# Designing a nanobody against RNA polymerase subunit Rpo6

The target is DNA-directed RNA polymerase subunit Rpo6 from the TACK group: MSEECKIELGPPHLTKFERAVIVGVRALQLSIGAPPLIDISKLPKRDALIIAREELRRGLLPITVKRRTQSGKEVLVPLDCLLKKEKEVFGEVPKLM

The starting nanobody, numbered sequentially along its chain: QVQLQESGGGLVQAGGSLRLSCAVSGILVSTSNMYWYRQAPGKQRELVAIINSGGLILYADSAKGRFTISRDNTKNTVYLQMDNLKPEDTAVYYCNALRGGTPYWGQGTQVTVSS

The predicted pose of the binder on its target:
């Protein structure tokens, strides 16, 4: 399995805007009954936002972000690729809301 | 009344395409977070795609590269273009809007993909 993770468009990290939308939608999924992807018995709180942030931090969310240039070129960037590049650039960066 | 009405489902052969529409009244799609979900028999409802009020688009990994979400603000309608359909895409597809923390759902449209 030789998949290359290259960020061809935009910064090599999740933007604050992208992060907020991803956490929000995952929290909604959890609120309507989606099973958590982590063991929540050990979390300090079991609310949907805390669970969603931890799932994002662990890279467990199967989501792809669409990014677009001014010229209209579009790329699909898997979330795990953005998180990997974010860690390479910033180390362990605190998650922002 | 917020109302969402899906249409465009049907029976299609594997490899085919369908375009789903979600006609919305009572709220503006241009200022709302709009979602497509699907539910296959015996499974939980799962996310397919999002277009948020700011125009950010996200896809479930299962849909990336094959499905395209878009909106037409003048028709107050959200679309899901589904290409290269596979039998595992068979499900009821639901349009969803989130307003003030309250989710609103359409009744769904059946998509069936035969081999």
């Amino acid at each position: 399995m030789s998949e290359e993770c290259k960020i061809e468009l935009g910064p090599p990290h999740l933007t604050k805007f992208e992060r907020a939308v991803i956490v929000g939608v995952r929290a909604l999924q959890l609120s309507i009954g989606a099973p958590p992807l982590i063991d929540i018995s050990k979390l300090p709180k079991r609310d949907a936002l805390i669970i969603a942030r931890e799932e994002l931090r662990r890279g467990l969310l199967p989501i792809t972000v669409k990014r677009r240039t001014q010229s209209g070129k579009e790329v699909l960037v898997p979330l795990d690729c953005l998180l990997k590049k974010e860690k390479e650039v910033f180390g362990e960066v605190p998650k922002l809301m | 009344q917020v109302q969402l009405q899906e249409s465009g489902g049907g029976l299609v052969q594997a490899g085919g395409s369908l375009r789903l529409s979600c006609a919305v009244s009572g709220i503006l799609v241009s200022t709302s977070n709009m979602y497509w979900y699907r539910q296959a028999p015996g499974k939980q409802r799962e996310l397919v795609a999002i277009i948020n009020s700011g125009g950010l688009i996200l896809y479930a990994d299962s849909a990336k590269g094959r499905f395209t979400i878009s909106r037409d603000n003048t028709k107050n309608t959200v679309y899901l273009q589904m290409d290269n359909l596979k039998p595992e895409d068979t499900a009821v597809y639901y349009c969803n809007a989130l307003r003030g923390g309250t989710p609103y759902w359409g009744q769904g449209t059946q998509v069936t993909v035969s081999s």

All structures here are computed, and each shift in binding is a model's estimate of the interface, not a measurement.

1. What happens when the starting nanobody, our first template, takes two CDR2 changes, isoleucine 57 to tryptophan and tyrosine 59 to isoleucine? Ile57 lies against the target's Lys66 and shares a backbone hydrogen bond with it, while Tyr59 bonds likewise to target Thr64 and touches Lys66 and Leu76. Computed binding goes down sharply. The variant cannot be placed reliably on the target, and neither change can be blamed alone.

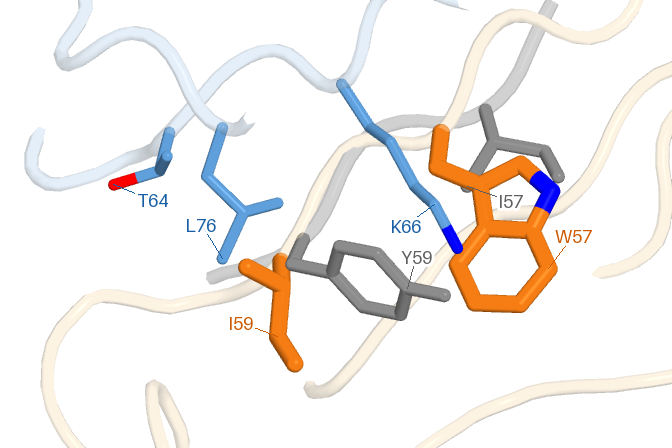
Isoleucine 57 to tryptophan and tyrosine 59 to isoleucine, with old side chains gray, new ones orange, and target Thr64, Lys66 and Leu76 blue. These views use one predicted model apiece and draw its polar contacts as dashes; some don't hold up in repeat predictions, and the text doesn't count them.

2. What does tyrosine 59 to glycine do by itself? The template's ring rests on target Lys66 and Leu76, and its backbone pairs with Thr64. The result is a large predicted loss, with no dependable bound structure. Glycine can still make backbone hydrogen bonds, so the likely cost is the missing ring, perhaps along with a looser backbone.

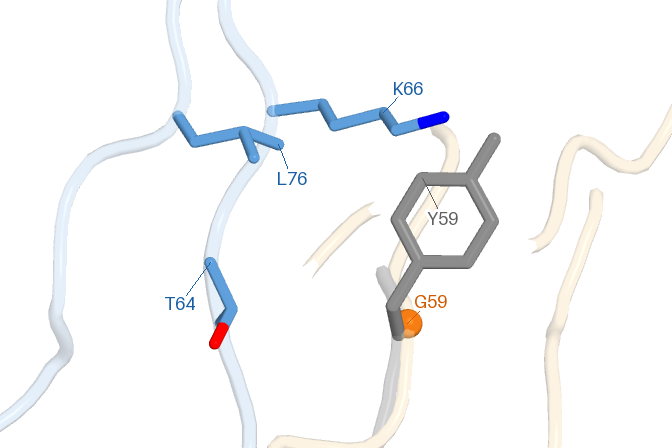
Tyrosine 59 to glycine, beside target Thr64, Lys66 and Leu76.

3. How does glycine 54 to isoleucine fare? This CDR2 glycine only grazes the target's Phe17. Predicted affinity falls steeply, and the model finds no convincing way to dock the variant. One possibility is that the loop needs a backbone shape that is easy for glycine and awkward for a side chain branched close to the backbone.

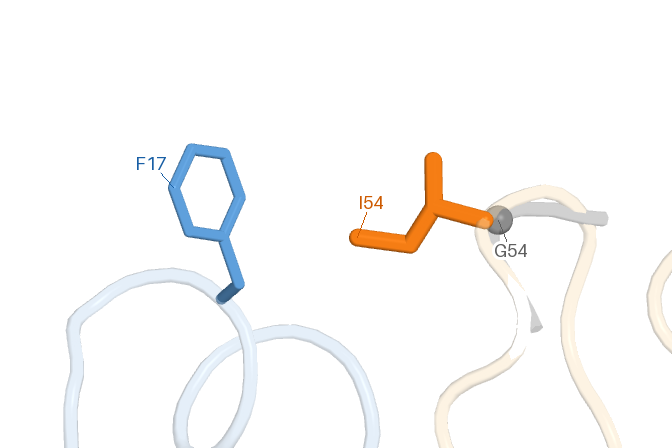
Glycine 54 to isoleucine, near target Phe17.

4. What comes of pairing asparagine 33 to aspartate with leucine 98 to histidine? Asn33 in CDR1 has no lasting contact with the target, while Leu98 in CDR3 leans on target Leu28. The pair is predicted to improve binding, and this variant becomes the template. His98 still meets Leu28, and Asp33 gains no steady partner. The contacts therefore do not explain the gain, and either change or both could be responsible.

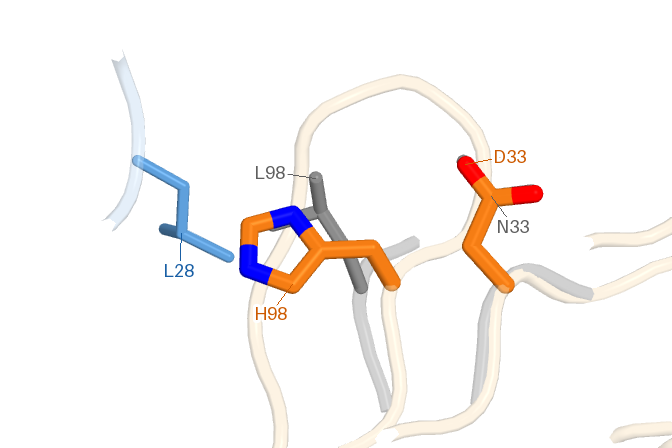
Leucine 98 to histidine and asparagine 33 to aspartate, with target Leu28.

5. What is the effect of proline 103 to leucine? Pro103 sits in CDR3 and makes no consistent contact with the target. Predicted affinity is far lower than the template's, and the variant's placement is uncertain. Because proline restricts the backbone, it may help hold the loop so that nearby binder residues can reach the target.

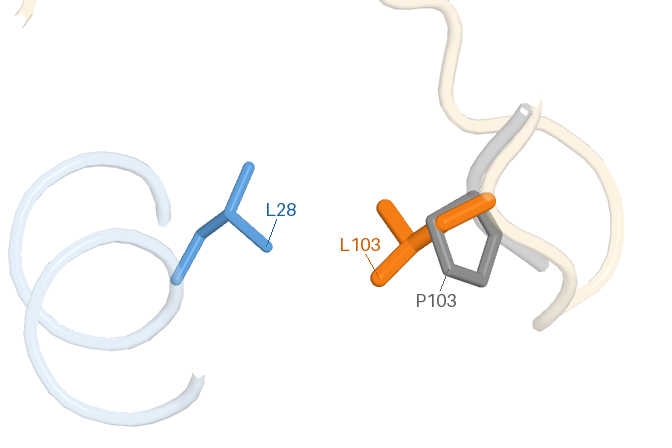
Proline 103 to leucine, overlaid on the template's bound position, with target Leu28.

6. How do tyrosine 35 to valine and glycine 54 to phenylalanine perform together? Tyr35 in CDR1 covers Val25 and Leu28 on a target helix, and Gly54 brushes target Phe17. Computed binding goes down. Neither new side chain keeps a steady hold on the target, and the binder's Leu47 shifts from target Gln29 to Val25. Valine is probably too short to replace the ring, though its effect cannot be separated from the phenylalanine's.

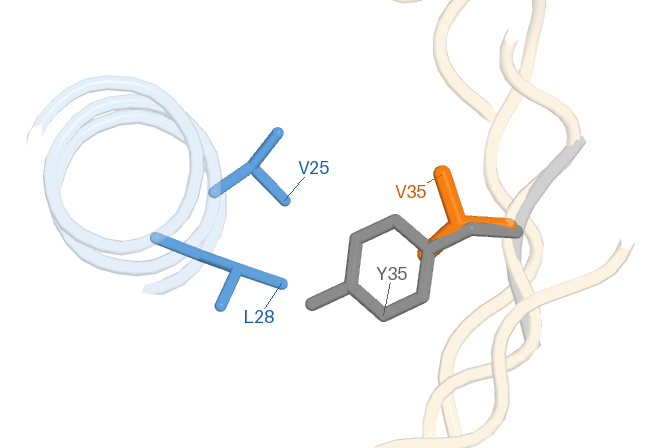
Tyrosine 35 to valine, with target Val25 and Leu28.

7. What follows from histidine 98 to glutamate? In the template, this CDR3 histidine sits against the target's Leu28. There is a large predicted loss, and no trustworthy complex emerges. Leucine and histidine can both lie there uncharged, whereas glutamate would bring a negative charge to a nonpolar surface, probably at the cost of shedding bound water.

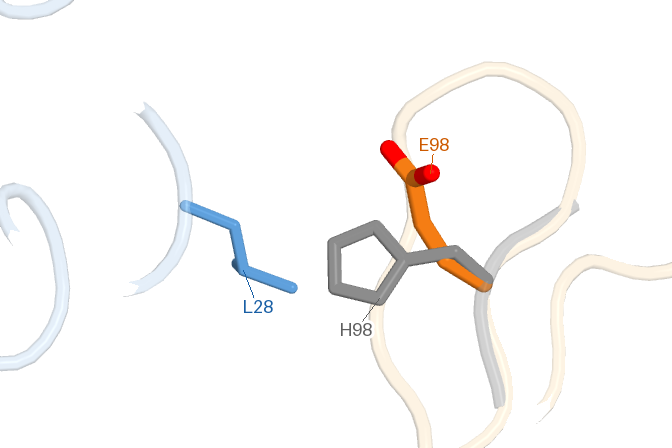
Histidine 98 to glutamate, superimposed on the bound template, with target Leu28.

8. Where does proline 103 to tyrosine lead? The CDR3 proline still has no regular partner on the target. This change is predicted to impair binding severely, leaving the bound arrangement unresolved. An aromatic and an aliphatic replacement now give the same result, which supports the idea that proline matters through the shape of the loop.

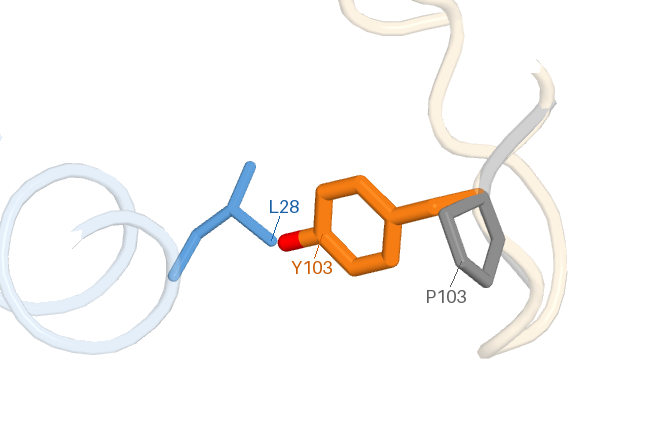
Proline 103 to tyrosine, laid over the bound template, with target Leu28.

9. What about isoleucine 50 to methionine? Ile50 in CDR2 touches Val25 on the target helix. Predicted affinity rises, and Met50 joins Asp33 and His98 in the template. Methionine keeps the Val25 contact, and the binder's Leu58 now reaches that valine too. A flexible, unbranched side chain may let these nonpolar groups settle together more closely.

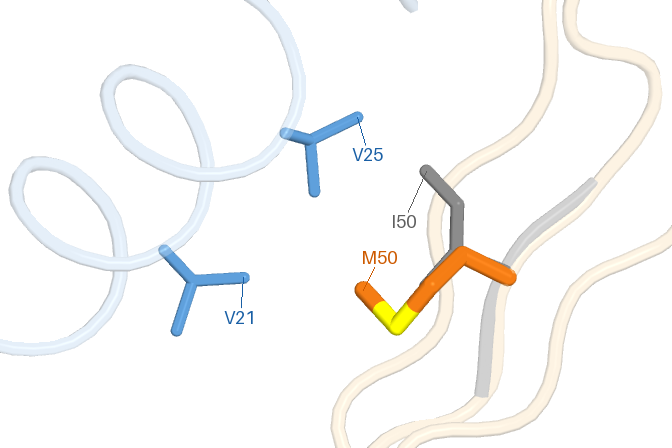
Isoleucine 50 to methionine, with target Val21 and Val25.

10. How does the template respond to asparagine 52 to threonine? Asn52 in CDR2 makes only glancing contact with target Phe17 and Val21. Computed binding goes down a long way. Thr52 does rest on Val21, but the binder's Leu58 loses touch with target Val25. The branched threonine may disturb the neighboring packing, although these small shifts hardly account for so large a drop.

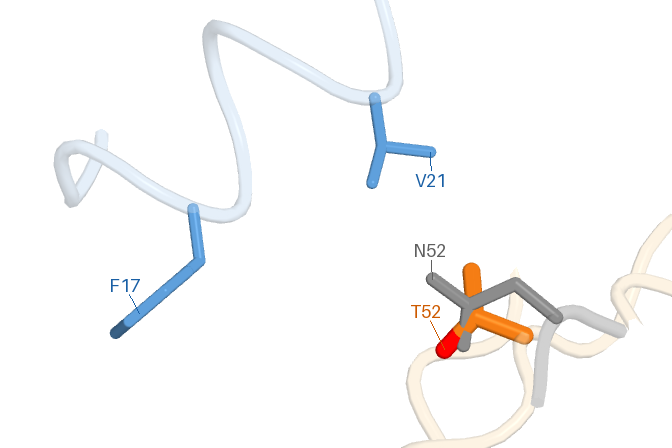
Asparagine 52 to threonine, beside target Phe17 and Val21.

11. What does tyrosine 35 to lysine bring? The CDR1 ring spans the target's Val25 and Leu28. Predicted affinity is much lower, and the model cannot settle on a binding position. Lysine has length, but it offers a charged tip and no flat face. Taken with the earlier valine variant, this suggests that the patch prefers a broad, uncharged side chain.

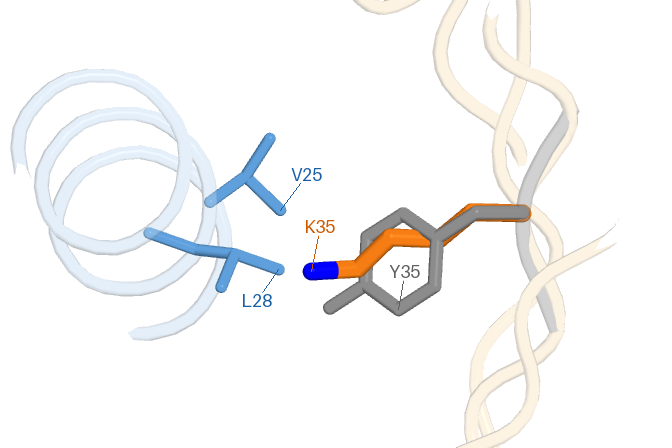
Tyrosine 35 to lysine, overlaid on the bound template, with target Val25 and Leu28.

12. What results from isoleucine 57 to tyrosine together with leucine 58 to glutamate? In CDR2, Ile57 touches target Lys66 and pairs with its backbone, while Leu58 nestles among target Ile22, Val25, Ile63 and Val65. The combination gives a heavy predicted loss and no reliable picture of the new contacts. A charge in that hydrophobic groove is a plausible cause, but the tyrosine may contribute as well.

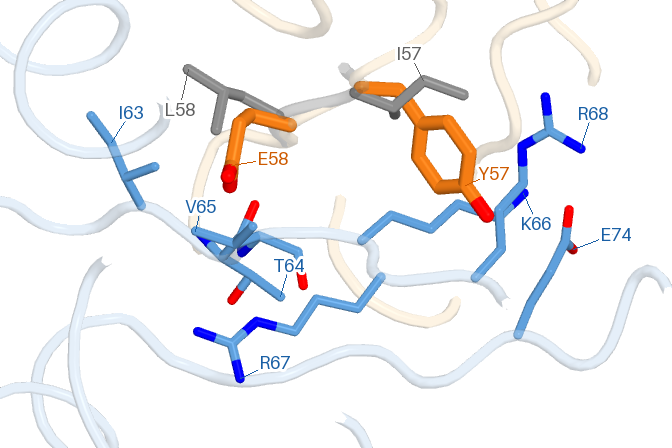
Leucine 58 to glutamate and isoleucine 57 to tyrosine, superimposed on the bound template, with target residues including Ile63, Thr64, Val65 and Lys66.

13. What if the only change is isoleucine 57 to alanine? Ile57 meets the target's Lys66 through both packing and a backbone hydrogen bond. Predicted affinity falls. Ala57 preserves both interactions, so no vanished contact explains the result. Isoleucine may simply cover more surface, or better favor the extended backbone that pairs with the target strand.

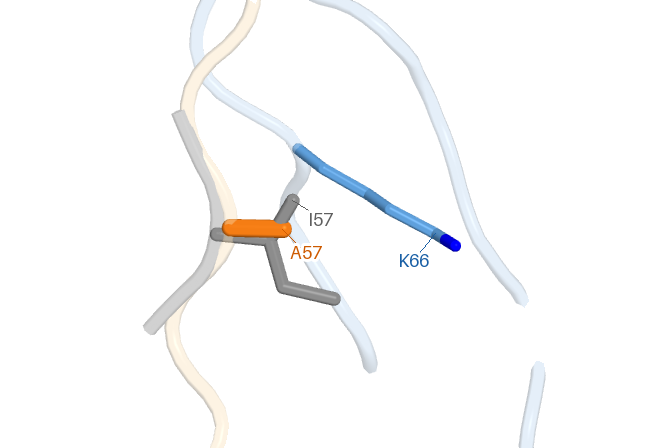
Isoleucine 57 to alanine, next to target Lys66.

14. How does asparagine 52 to histidine turn out? The template's asparagine scarcely reaches target Phe17 and Val21. Computed binding goes up, and His52 is carried into the template. The histidine lies against both residues, and the binder's Met50 gains a contact with Val21. Its flat ring probably spans this part of the helix better than asparagine or threonine, while remaining polar enough to face water.

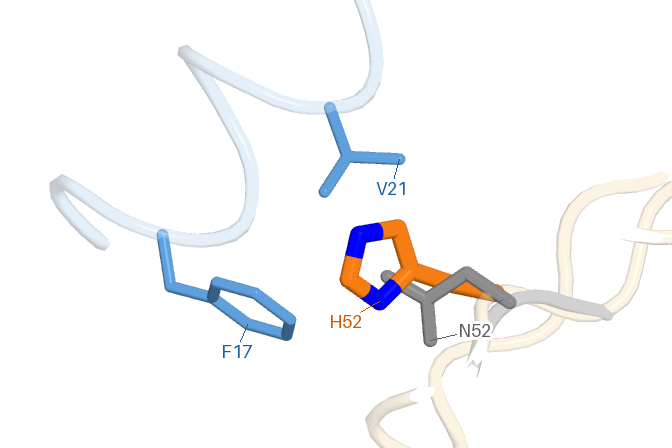
Asparagine 52 to histidine, with target Phe17 and Val21.

15. What happens with histidine 52 to methionine plus leucine 56 to glycine? Both CDR2 residues contact target Phe17 and Val21, and Leu56 also touches target Glu18. The pair is predicted to impair binding greatly, and the variant has no well-defined position on the target. Losing both the ring and the leucine side chain probably uncovers this end of the helix, but the share of each change is unknown.

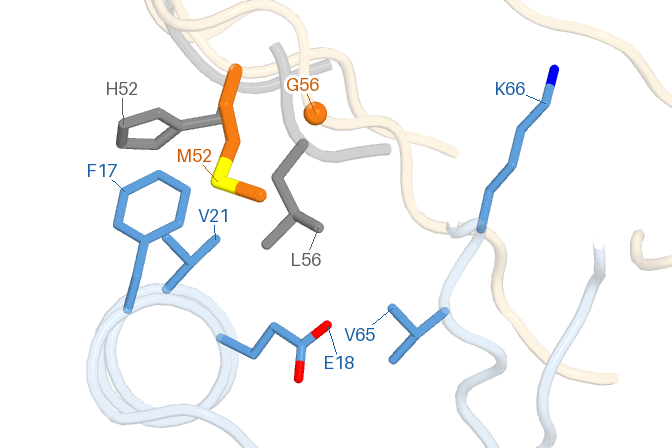
Leucine 56 to glycine and histidine 52 to methionine, laid over the bound template, with target residues including Phe17, Glu18 and Val21.

16. What is the outcome of leucine 58 to tyrosine? This CDR2 leucine sits between Ile22 and Val25 of the target helix and Ile63 and Val65 of the target strand. Predicted affinity falls far below the template's, and the modelled complex is too uncertain to interpret. The groove seems to suit leucine's size and nonpolar character, so a larger, rigid ring with a hydroxyl may not fit.

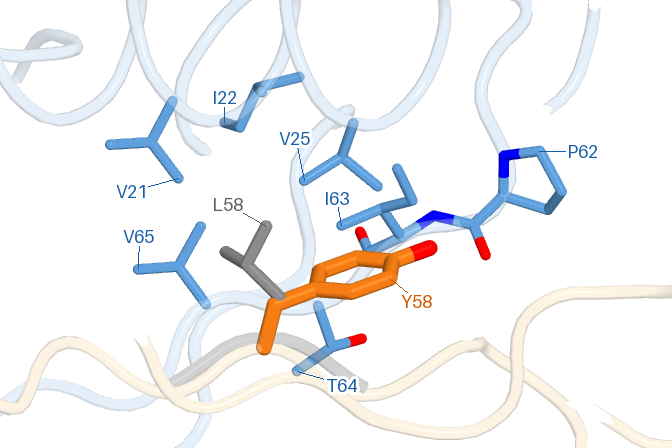
Leucine 58 to tyrosine, overlaid on the bound template, with target residues including Ile22, Val25, Ile63 and Val65.

The best design overall is variant 14, whose predicted affinity is far higher than the starting nanobody's. It carries asparagine 33 to aspartate, isoleucine 50 to methionine, asparagine 52 to histidine and leucine 98 to histidine.

Its sequence is: QVQLQESGGGLVQAGGSLRLSCAVSGILVSTSDMYWYRQAPGKQRELVAMIHSGGLILYADSAKGRFTISRDNTKNTVYLQMDNLKPEDTAVYYCNAHRGGTPYWGQGTQVTVSS

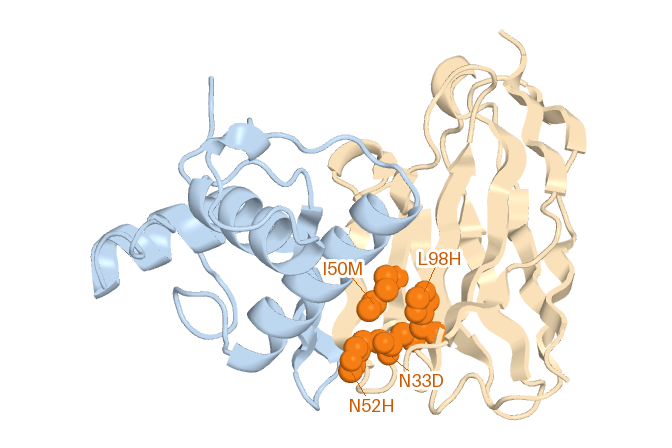
The whole final complex, with the target pale blue, the binder pale orange, and side chains that differ from the start as orange spheres.

The predictions favor a binder that covers the target helix with nonpolar side chains and rings while pairing its backbone with the neighboring strand. CDR2 carries much of this interface. Along the helix, the preferred choices are a flexible methionine at binder position 50 against target Val21 and Val25, and a histidine at 52 against target Phe17 and Val21, with the binder's Leu56 alongside. Position 58 does best with leucine in the groove between helix and strand.

Along the strand, the binder's Ile57, Tyr59 and Asp61 make backbone hydrogen bonds with target Lys66, Thr64 and Pro62, respectively. Side chains matter here too, since trimming either 57 or 59 lowers computed binding.

Around target Leu28, the predictions favor the binder's Tyr35 and His98, though the histidine's gain is seen only together with Asp33. The framework residues Tyr37, Gln44, Lys64 and Trp105 complete the modelled interface, but no variant tests them or Asp61.

The predictions argue against lysine at binder position 35, glutamate at 98, tyrosine and probably charge at 58, threonine at 52 and isoleucine at 54. They also favor keeping the binder's Pro103, which appears to matter even without a steady contact of its own.